# Substitutions in a minibinder against a DUF385 protein

The target was a DUF385 domain-containing protein from Pseudonocardiaceae.

Target sequence: MTVTITRRIPPQRLIDAINPVVRGLAGSRLHGLVDDQVLILHVTGRRTGRRYDIPVGFADLGDELLVVTQHRWRTNLRGGSDVTVTHHGRTTPMTAVVTEEPAAVAATLARAVERIGRAQAQRRFGLTLPDGYGPEDLEAAVREYALATITLRTP

Starting binder sequence: SDALIKAVVKFILGRIKIYERRLKRGLISSSEISDDLERAVERFAKRHGLSDGQEQDIDNVARAAIALHFSRKPGSSASEAFDFVDPDD

Backbone model:
């Protein structure tokens, strides 16, 4: 029997409303104290040179960190890129590799689910993984939502 | 709706201010913030009659906004953009 894997992300109208407000905040002397489940990726737009601070969910796969995105900002990281990452107030360089081929993305997601468990994968990546899903269901979701993975490693 | 979005923005800003103040005063530890936020989002969602999906959306955006605020030092120059942006940039 075929089941459907779905993905949920916050609506763009909400993100567009909060962005300018958060951009205006002055920061905190208590930086580095909040939430193990979110990284800040500091991405430079390759056409304009604009810098973006992108909060993303992630999974720790041991020798790399995994981010899943369906957003086009990932194009700034194609071809293997050094990025700056902030986690727990520490800002460090990491090497980013974008994978977009659907079977490869699905294989990486499957490995992540095995490593962190279904419940954590659902929370970290906004996925709904019904009982009995298989590899074909993951690949179908990757194609449906145009998912890419970004792996982050220390240089 | 526009009214709900404005209420969510106000809620998130309020949580940031609350955590900034309470951390400074020792009234909450950093390890307690994630659970406290989860409960605050749940209460907000109930007050506004929101679906589970809407509650999840607000939780995700709130966590992202809090993470961004607490990742920056005071007086740091803001980057040119903060977003889940989808441009060809």
């Amino acid at each position: 029997m075929t089941v459907t894997i779905t993905r949920r992300i916050p609506p763009q109208r909400l993100i567009d409303a909060i962005n300018p407000v958060v951009r205006g905040l002055a920061g905190s002397r208590l930086h580095g104290l909040v939430d193990d489940q979110v990284l800040i990726l500091h991405v430079t737009g390759r056409r304009t040179g604009r810098r973006y601070d992108i909060p993303v969910g992630f999974a720790d796969l041991g020798d790399e960190l995994l981010v899943v995105t369906q957003h086009r900002w990932r194009t700034n990281l194609r071809g293997g890129s050094d990025v700056t990452v902030t986690h727990h107030g520490r800002t460090t360089p990491m090497t980013a590799v974008v994978t977009e081929e659907p079977a490869a993305v699905a294989a990486t997601l499957a490995r992540a689910v095995e490593r962190i468990g279904r419940a954590q994968a659902q929370r970290r990546f906004g996925l709904t993984l019904p009982d009995g899903y298989g590899p074909e269901d993951l690949e179908a979701a990757v194609r449906e939502y145009a998912l890419a993975t970004i792996t982050l490693r220390t240089p | 709706s526009d009214a709900l979005i404005k209420a969510v923005v106000k809620f998130i800003l309020g949580r940031i201010k609350i955590y900034e103040r309470r951390l400074k005063r020792g009234l909450i530890s950093s390890s307690e913030i994630s659970d406290d936020l989860e409960r605050a989002v749940e209460r907000f969602a109930k007050r506004h009659g929101l679906s589970d999906g809407q509650e999840q959306d607000i939780d995700n955006v709130a966590r992202a906004a809090i993470a961004l605020h607490f990742s920056r030092k005071p007086g740091s120059s803001a980057s040119e953009a903060f977003d889940f942006v989808d441009p060809d940039d």

All structures and outcomes here were computed, not measured in an assay.

## 1. Ala64 to Met

Predicted affinity after changing binder Ala64 to Met stood above that of the starting design. Both side chains, on the third helix, rested against target Pro55, while binder Ser79 newly met target Tyr52. The longer side chain may have filled space better, but it gained no partner that would explain the improvement. This mutant became the working design.

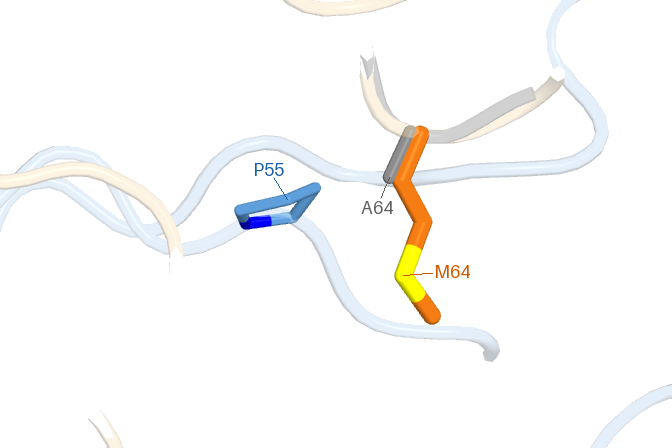
Ala64 to Met beside target Pro55, with the old side chain gray, the new one orange and target residues blue. Only one of the repeated predictions is pictured each time, with dashes for its possible hydrogen bonds; the text goes by what most predictions agree on, which may be fewer bonds.

## 2. Lys24 to Glu

For the Lys24 to Glu mutant, the computed strength of binding held about steady. This first-helix position only grazed target Leu30 as lysine, and target Arg29 and Leu30 as glutamate, so it was probably too peripheral for a charge reversal to matter. Lys24 was kept.

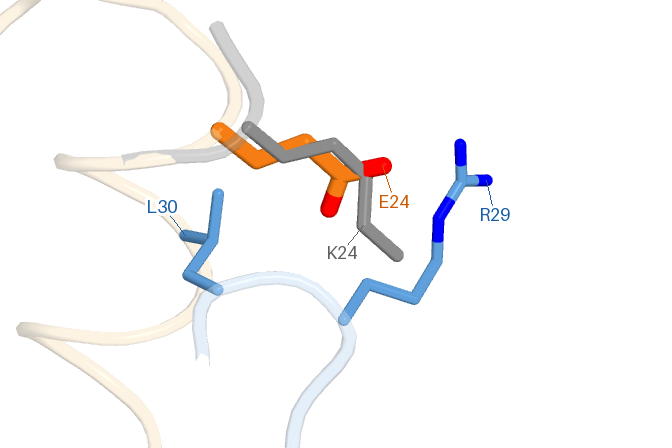
Lys24 to Glu near target Arg29 and Leu30.

## 3. Asp83 to Ile

Modelled binding strength for the Asp83 to Ile mutant seemed higher than for the working design. In the binder's long C-terminal loop, aspartate had only brushed target Ile54 and Trp73. Isoleucine sat elsewhere, against target Val22 and Pro55, with a backbone hydrogen bond to target Asn19. Binder Met64 also reached target Val38 and Val56, although the first helix lost some packing. A nonpolar side chain probably let the loop settle on a hydrophobic patch where burying a charge would be costly. Ile83 was carried forward.

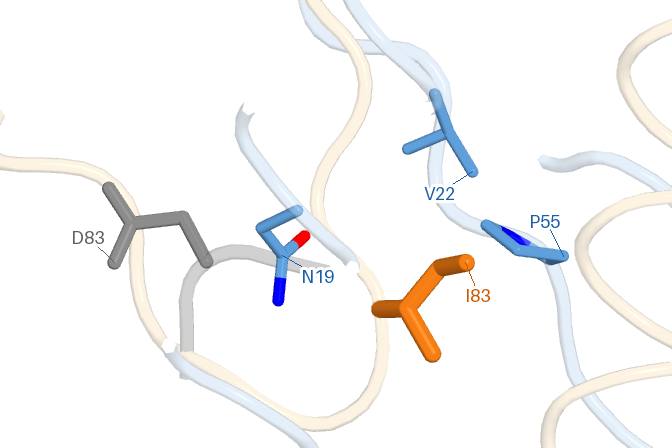
Asp83 to Ile with target Asn19, Val22 and Pro55, the old binder laid onto the new pose.

## 4. Ile83 to Lys

Ile83 to Lys was predicted to be an affinity-reducing substitution. Lysine lay against target Tyr52, giving up the contacts with target Asn19, Val22 and Pro55, and binder Met64 lost target Val38 and Val56. Neither a negative nor a positive residue had occupied the patch, which suggested that it called for nonpolar character. Ile83 stayed.

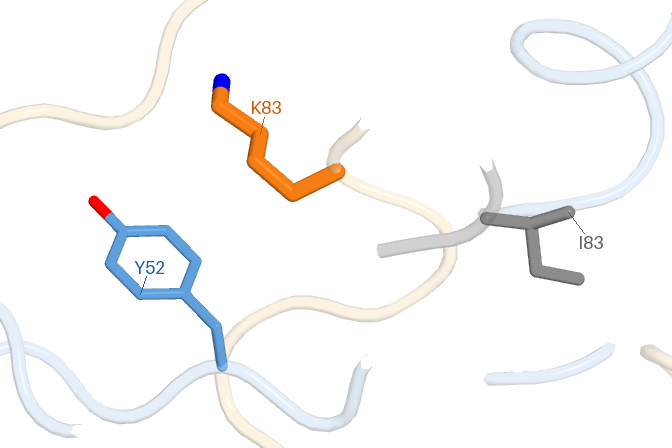
Ile83 to Lys with target Tyr52, the old binder superimposed on the new pose.

## 5. Ile12 to Asp

Ile12 to Asp was expected to make the binder less potent at binding than the working design. Both residues touched target Ile18 from the first helix, but aspartate placed a charge against a hydrocarbon side chain, probably shedding water without a polar partner in return. The salt bridge from binder Arg72 to target Asp53 also disappeared. Ile12 was retained.

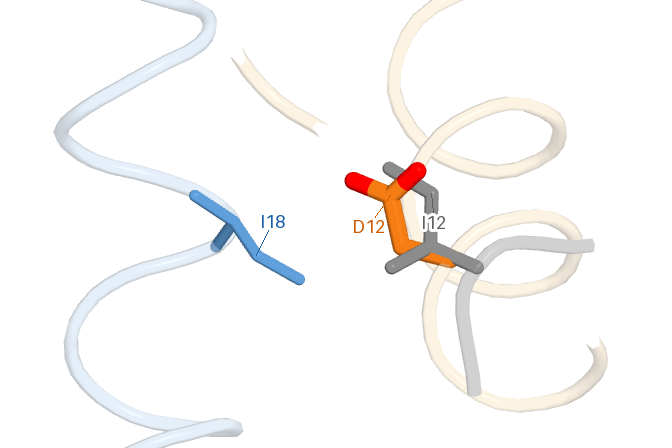
Ile12 to Asp beside target Ile18.

## 6. Ser1 to Trp

Computed affinity after Ser1 to Trp fell below that of the working design. The binder's N-terminal serine had scarcely reached target Arg13. Tryptophan leaned on target Pro11, while binder Val9 lost contact with target Ala17. The bulky ring may have disturbed the seating of the first helix, though the contacts left the cause uncertain. The substitution was dropped.

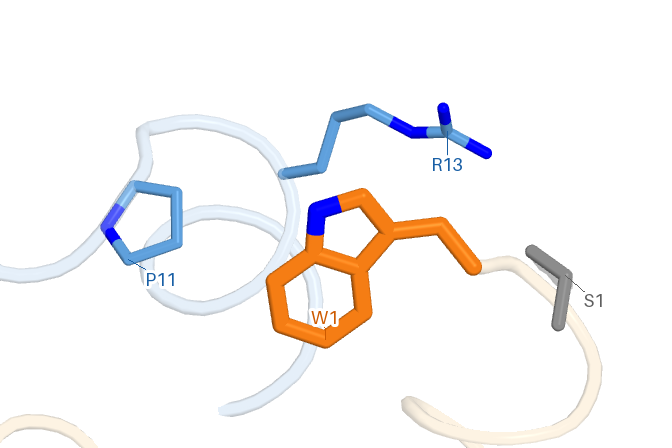
Ser1 to Trp near target Pro11 and Arg13.

## 7. Ser30 to Pro

For the Ser30 to Pro mutant, the predicted strength of binding persisted. Either residue, on the second helix, lay against target Leu33, and a backbone hydrogen bond between binder Gly75 and target Ala26 was lost. Proline often disrupts helices but appeared to be tolerated here. The working design kept Ser30.

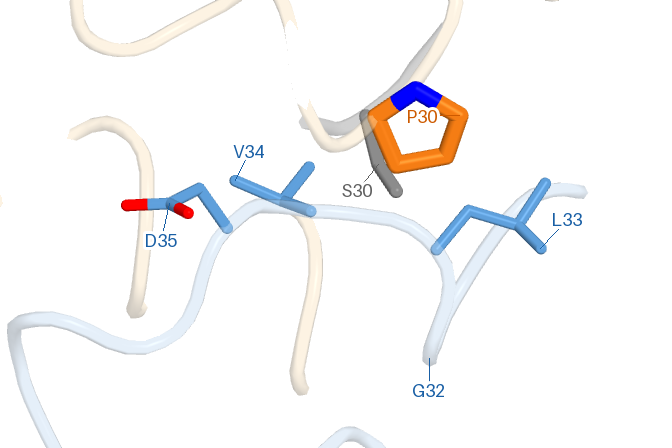
Ser30 to Pro with target Gly32, Leu33, Val34 and Asp35.

## 8. Glu80 to Ala and Asp86 to Ser

With Glu80 to Ala and Asp86 to Ser together, modelled binding seemed weaker than for the working design. In the binder's loop, Glu80 had paired its backbone with those of target Arg51 and Asp53. Alanine lost that pairing, instead touching Asp53 and making a backbone hydrogen bond to target Arg23. Binder Ser86 kept aspartate's hydrogen bond to the backbone of target Trp73, but lost the one to target Arg72 and the contact with target His71.

Looser anchoring of the loop was a plausible cause, though neither substitution could be blamed alone. Both were discarded.

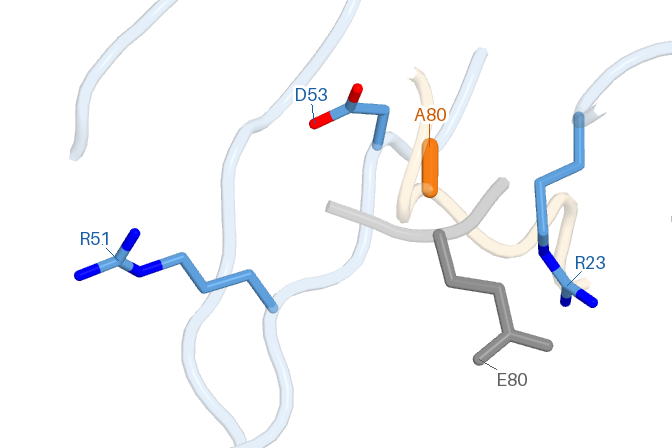
Glu80 to Ala with target Arg23, Arg51 and Asp53.

## 9. Ser79 to Lys and Val85 to Asp

Ser79 to Lys with Val85 to Asp was computed to be an affinity-enhancing change. Binder Ser79 had touched target Arg51 and hydrogen-bonded to target Asp53, whereas lysine merely skimmed target Arg23. Further along the loop, Asp85 settled against target Ile15, which valine had hardly reached, but also approached the like charge of target Asp16.

Elsewhere, binder Asp89 gained a salt bridge with target Arg47 and binder Val9 regained target Ile18, while binder Arg72 lost its bridge to target Asp53. These mixed changes offered no clear explanation, and neither substitution was tested alone. Both entered the working design.

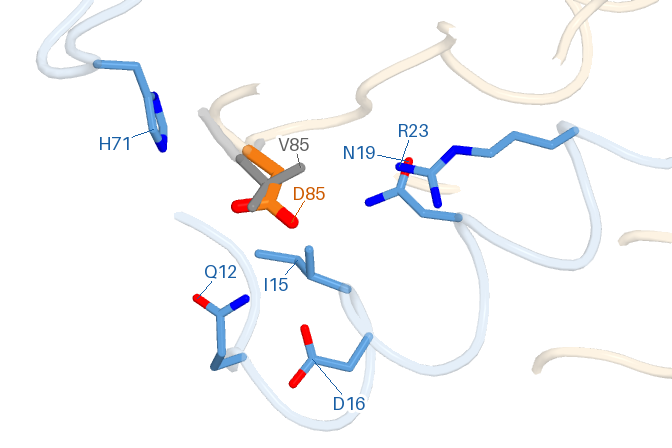
Val85 to Asp among target Gln12, Ile15, Asp16, Asn19, Arg23 and His71.

## 10. Arg72 to Ala

Changing binder Arg72 to Ala was expected to leave binding about as potent as in the working design. This loop position lost its hydrogen bonds to the backbone of target Val22 and Leu25 but kept its main-chain bond with target Ser28, and binder His69 gained another to Ser28. Backbone pairing may have made the long side chain dispensable. The substitution was not adopted.

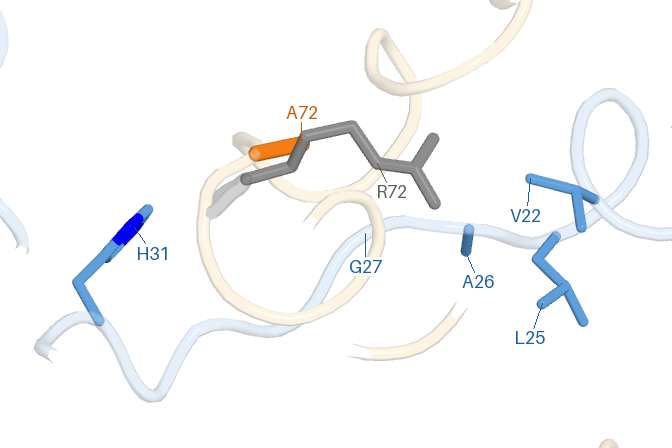
Binder Arg72 to Ala with target Val22, Leu25, Ala26, Gly27 and His31.

## 11. Pro87 to Met

Predicted affinity after Pro87 to Met stood about level with that of the working design. Near the end of the binder's loop, both residues nestled against target Tyr52 and Trp73, so these aromatic rings apparently accepted either nonpolar partner. Pro87 remained.

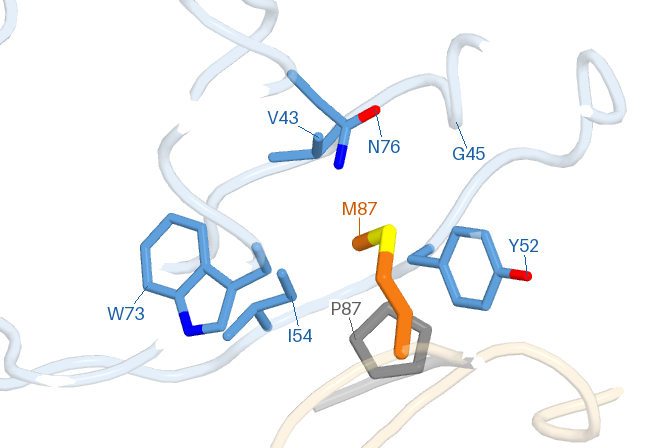
Pro87 to Met among target residues including Tyr52, Ile54 and Trp73.

## 12. Gln54 to Glu

For the Gln54 to Glu mutant, the modelled strength of binding was essentially unchanged. Both residues, on the third helix, made only glancing contact with target Arg8. The added negative charge formed no salt bridge with it, which probably explained the lack of benefit. Gln54 was kept.

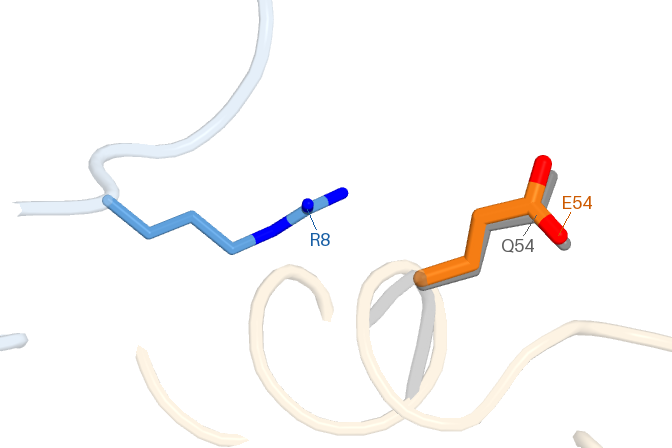
Gln54 to Glu near target Arg8.

## 13. Met64 to Ala

Computed binding strength for the Met64 to Ala mutant seemed level with the working design. Alanine still touched target Pro55 but no longer reached target Val38 or Val56, and binder Glu38 lost its salt bridge with target Arg123. Methionine had helped in the first mutant, so its value may have depended on the rest of the binder, where Ile83 now also covered target Pro55. Met64 stayed.

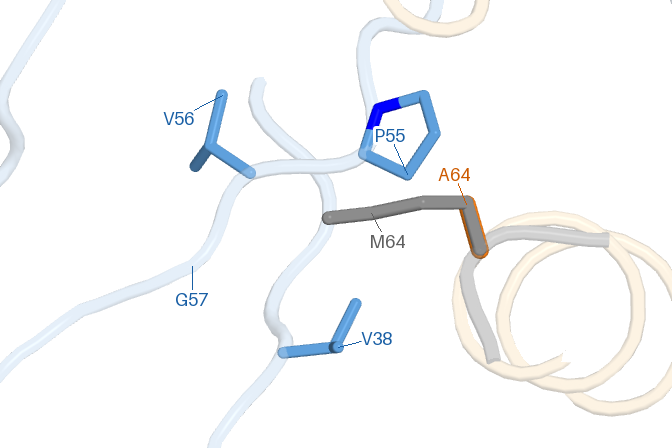
Met64 to Ala with target Val38, Pro55, Val56 and Gly57.

## 14. Phe82 to Ile and Pro87 to Leu

Phe82 to Ile with Pro87 to Leu was predicted to reduce affinity relative to the working design. Binder position 82 kept its backbone pairing with target Asp53 but traded target Tyr52 for Ile54. Binder Leu87 still touched Tyr52, but met target Trp73 through a backbone hydrogen bond in place of proline's packing. Nearby in the loop, Asp86 lost its hydrogen bond to target Trp73, and Asp89 its salt bridge with target Arg47.

Losing aromatic packing, proline's rigidity or both may have unsettled the loop. Neither substitution was carried forward.

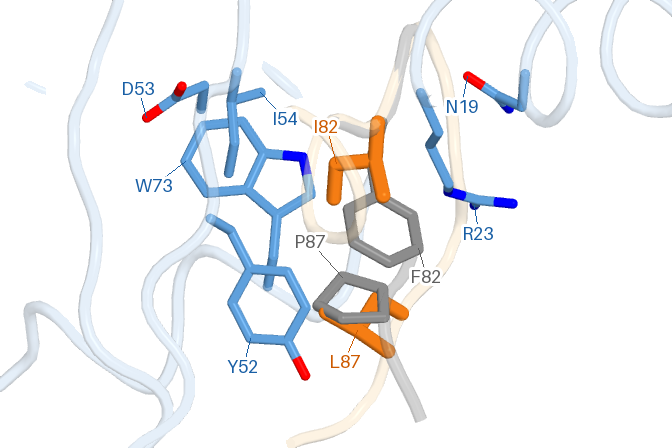
Phe82 to Ile and Pro87 to Leu with target residues including Tyr52, Asp53, Ile54 and Trp73.

## 15. Phe84 to Ile

Phe84 to Ile was expected to render the binder less potent at binding than the working design. From the loop, phenylalanine had covered target Ile9, Pro10 and Ile15 and made a backbone hydrogen bond to target His71. Isoleucine still touched all but Ile9, though the hydrogen bond was gone. Binder Met64 also lost target Val38 and Val56, and binder Ile83 lost target Val22. The broad ring probably helped seat the surrounding hydrophobic cluster. Phe84 was retained.

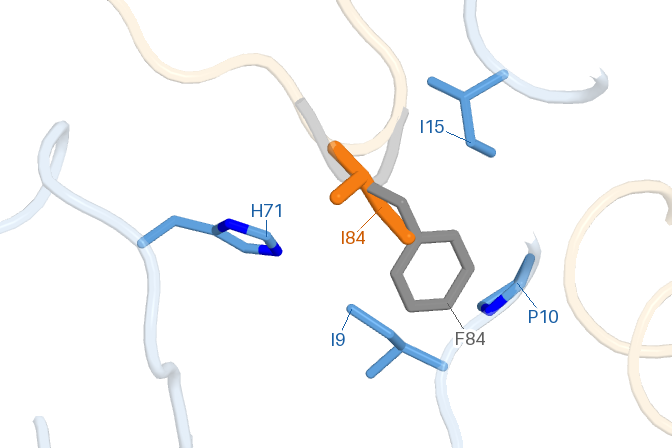
Phe84 to Ile with target Ile9, Pro10, Ile15 and His71.

## The final design

The best design overall was mutant 9, carrying Ala64 to Met, Ser79 to Lys, Asp83 to Ile and Val85 to Asp. Its predicted binding was far better than the starting design's, and its interface was modelled with confidence.

Final binder sequence: SDALIKAVVKFILGRIKIYERRLKRGLISSSEISDDLERAVERFAKRHGLSDGQEQDIDNVARMAIALHFSRKPGSSAKEAFIFDDPDD

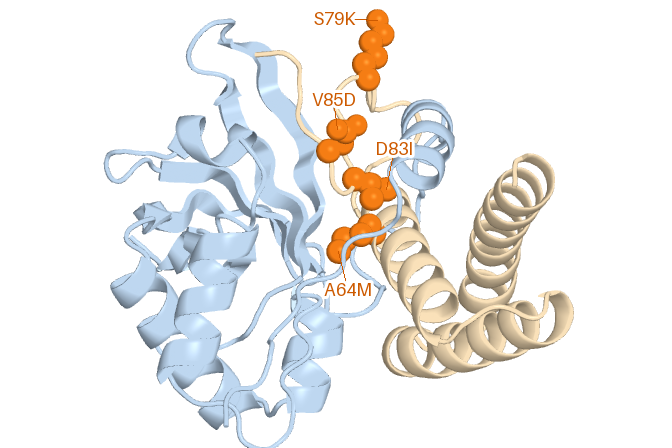
The final complex, with the target pale blue, the binder pale orange and side chains that differ from the start as orange spheres.

## What this target wants from a binder

The predictions favored nonpolar side chains on the target's hydrophobic surface: binder Ile12 against target Ile18, binder Ile83 against target Val22 and Pro55, and the aromatic binder Phe84 over target Ile9, Pro10 and Ile15. Binder Met64 helped at first, though alanine later served about as well.

They also favored a well-anchored C-terminal loop, with binder Glu80 and Phe82 pairing with the backbone of target Asp53, and binder Asp86 bonding to target Arg72 and Trp73. The evidence for these residues, as for binder Lys79 and Asp85, came only from paired substitutions.

Changes to avoid, by these predictions, were a charge at binder position 83, aspartate at 12, isoleucine at 84, tryptophan at 1, and the pairs Ala80 with Ser86 and Ile82 with Leu87. The single substitutions tried at binder positions 24, 30, 54, 72 and 87 made little predicted difference.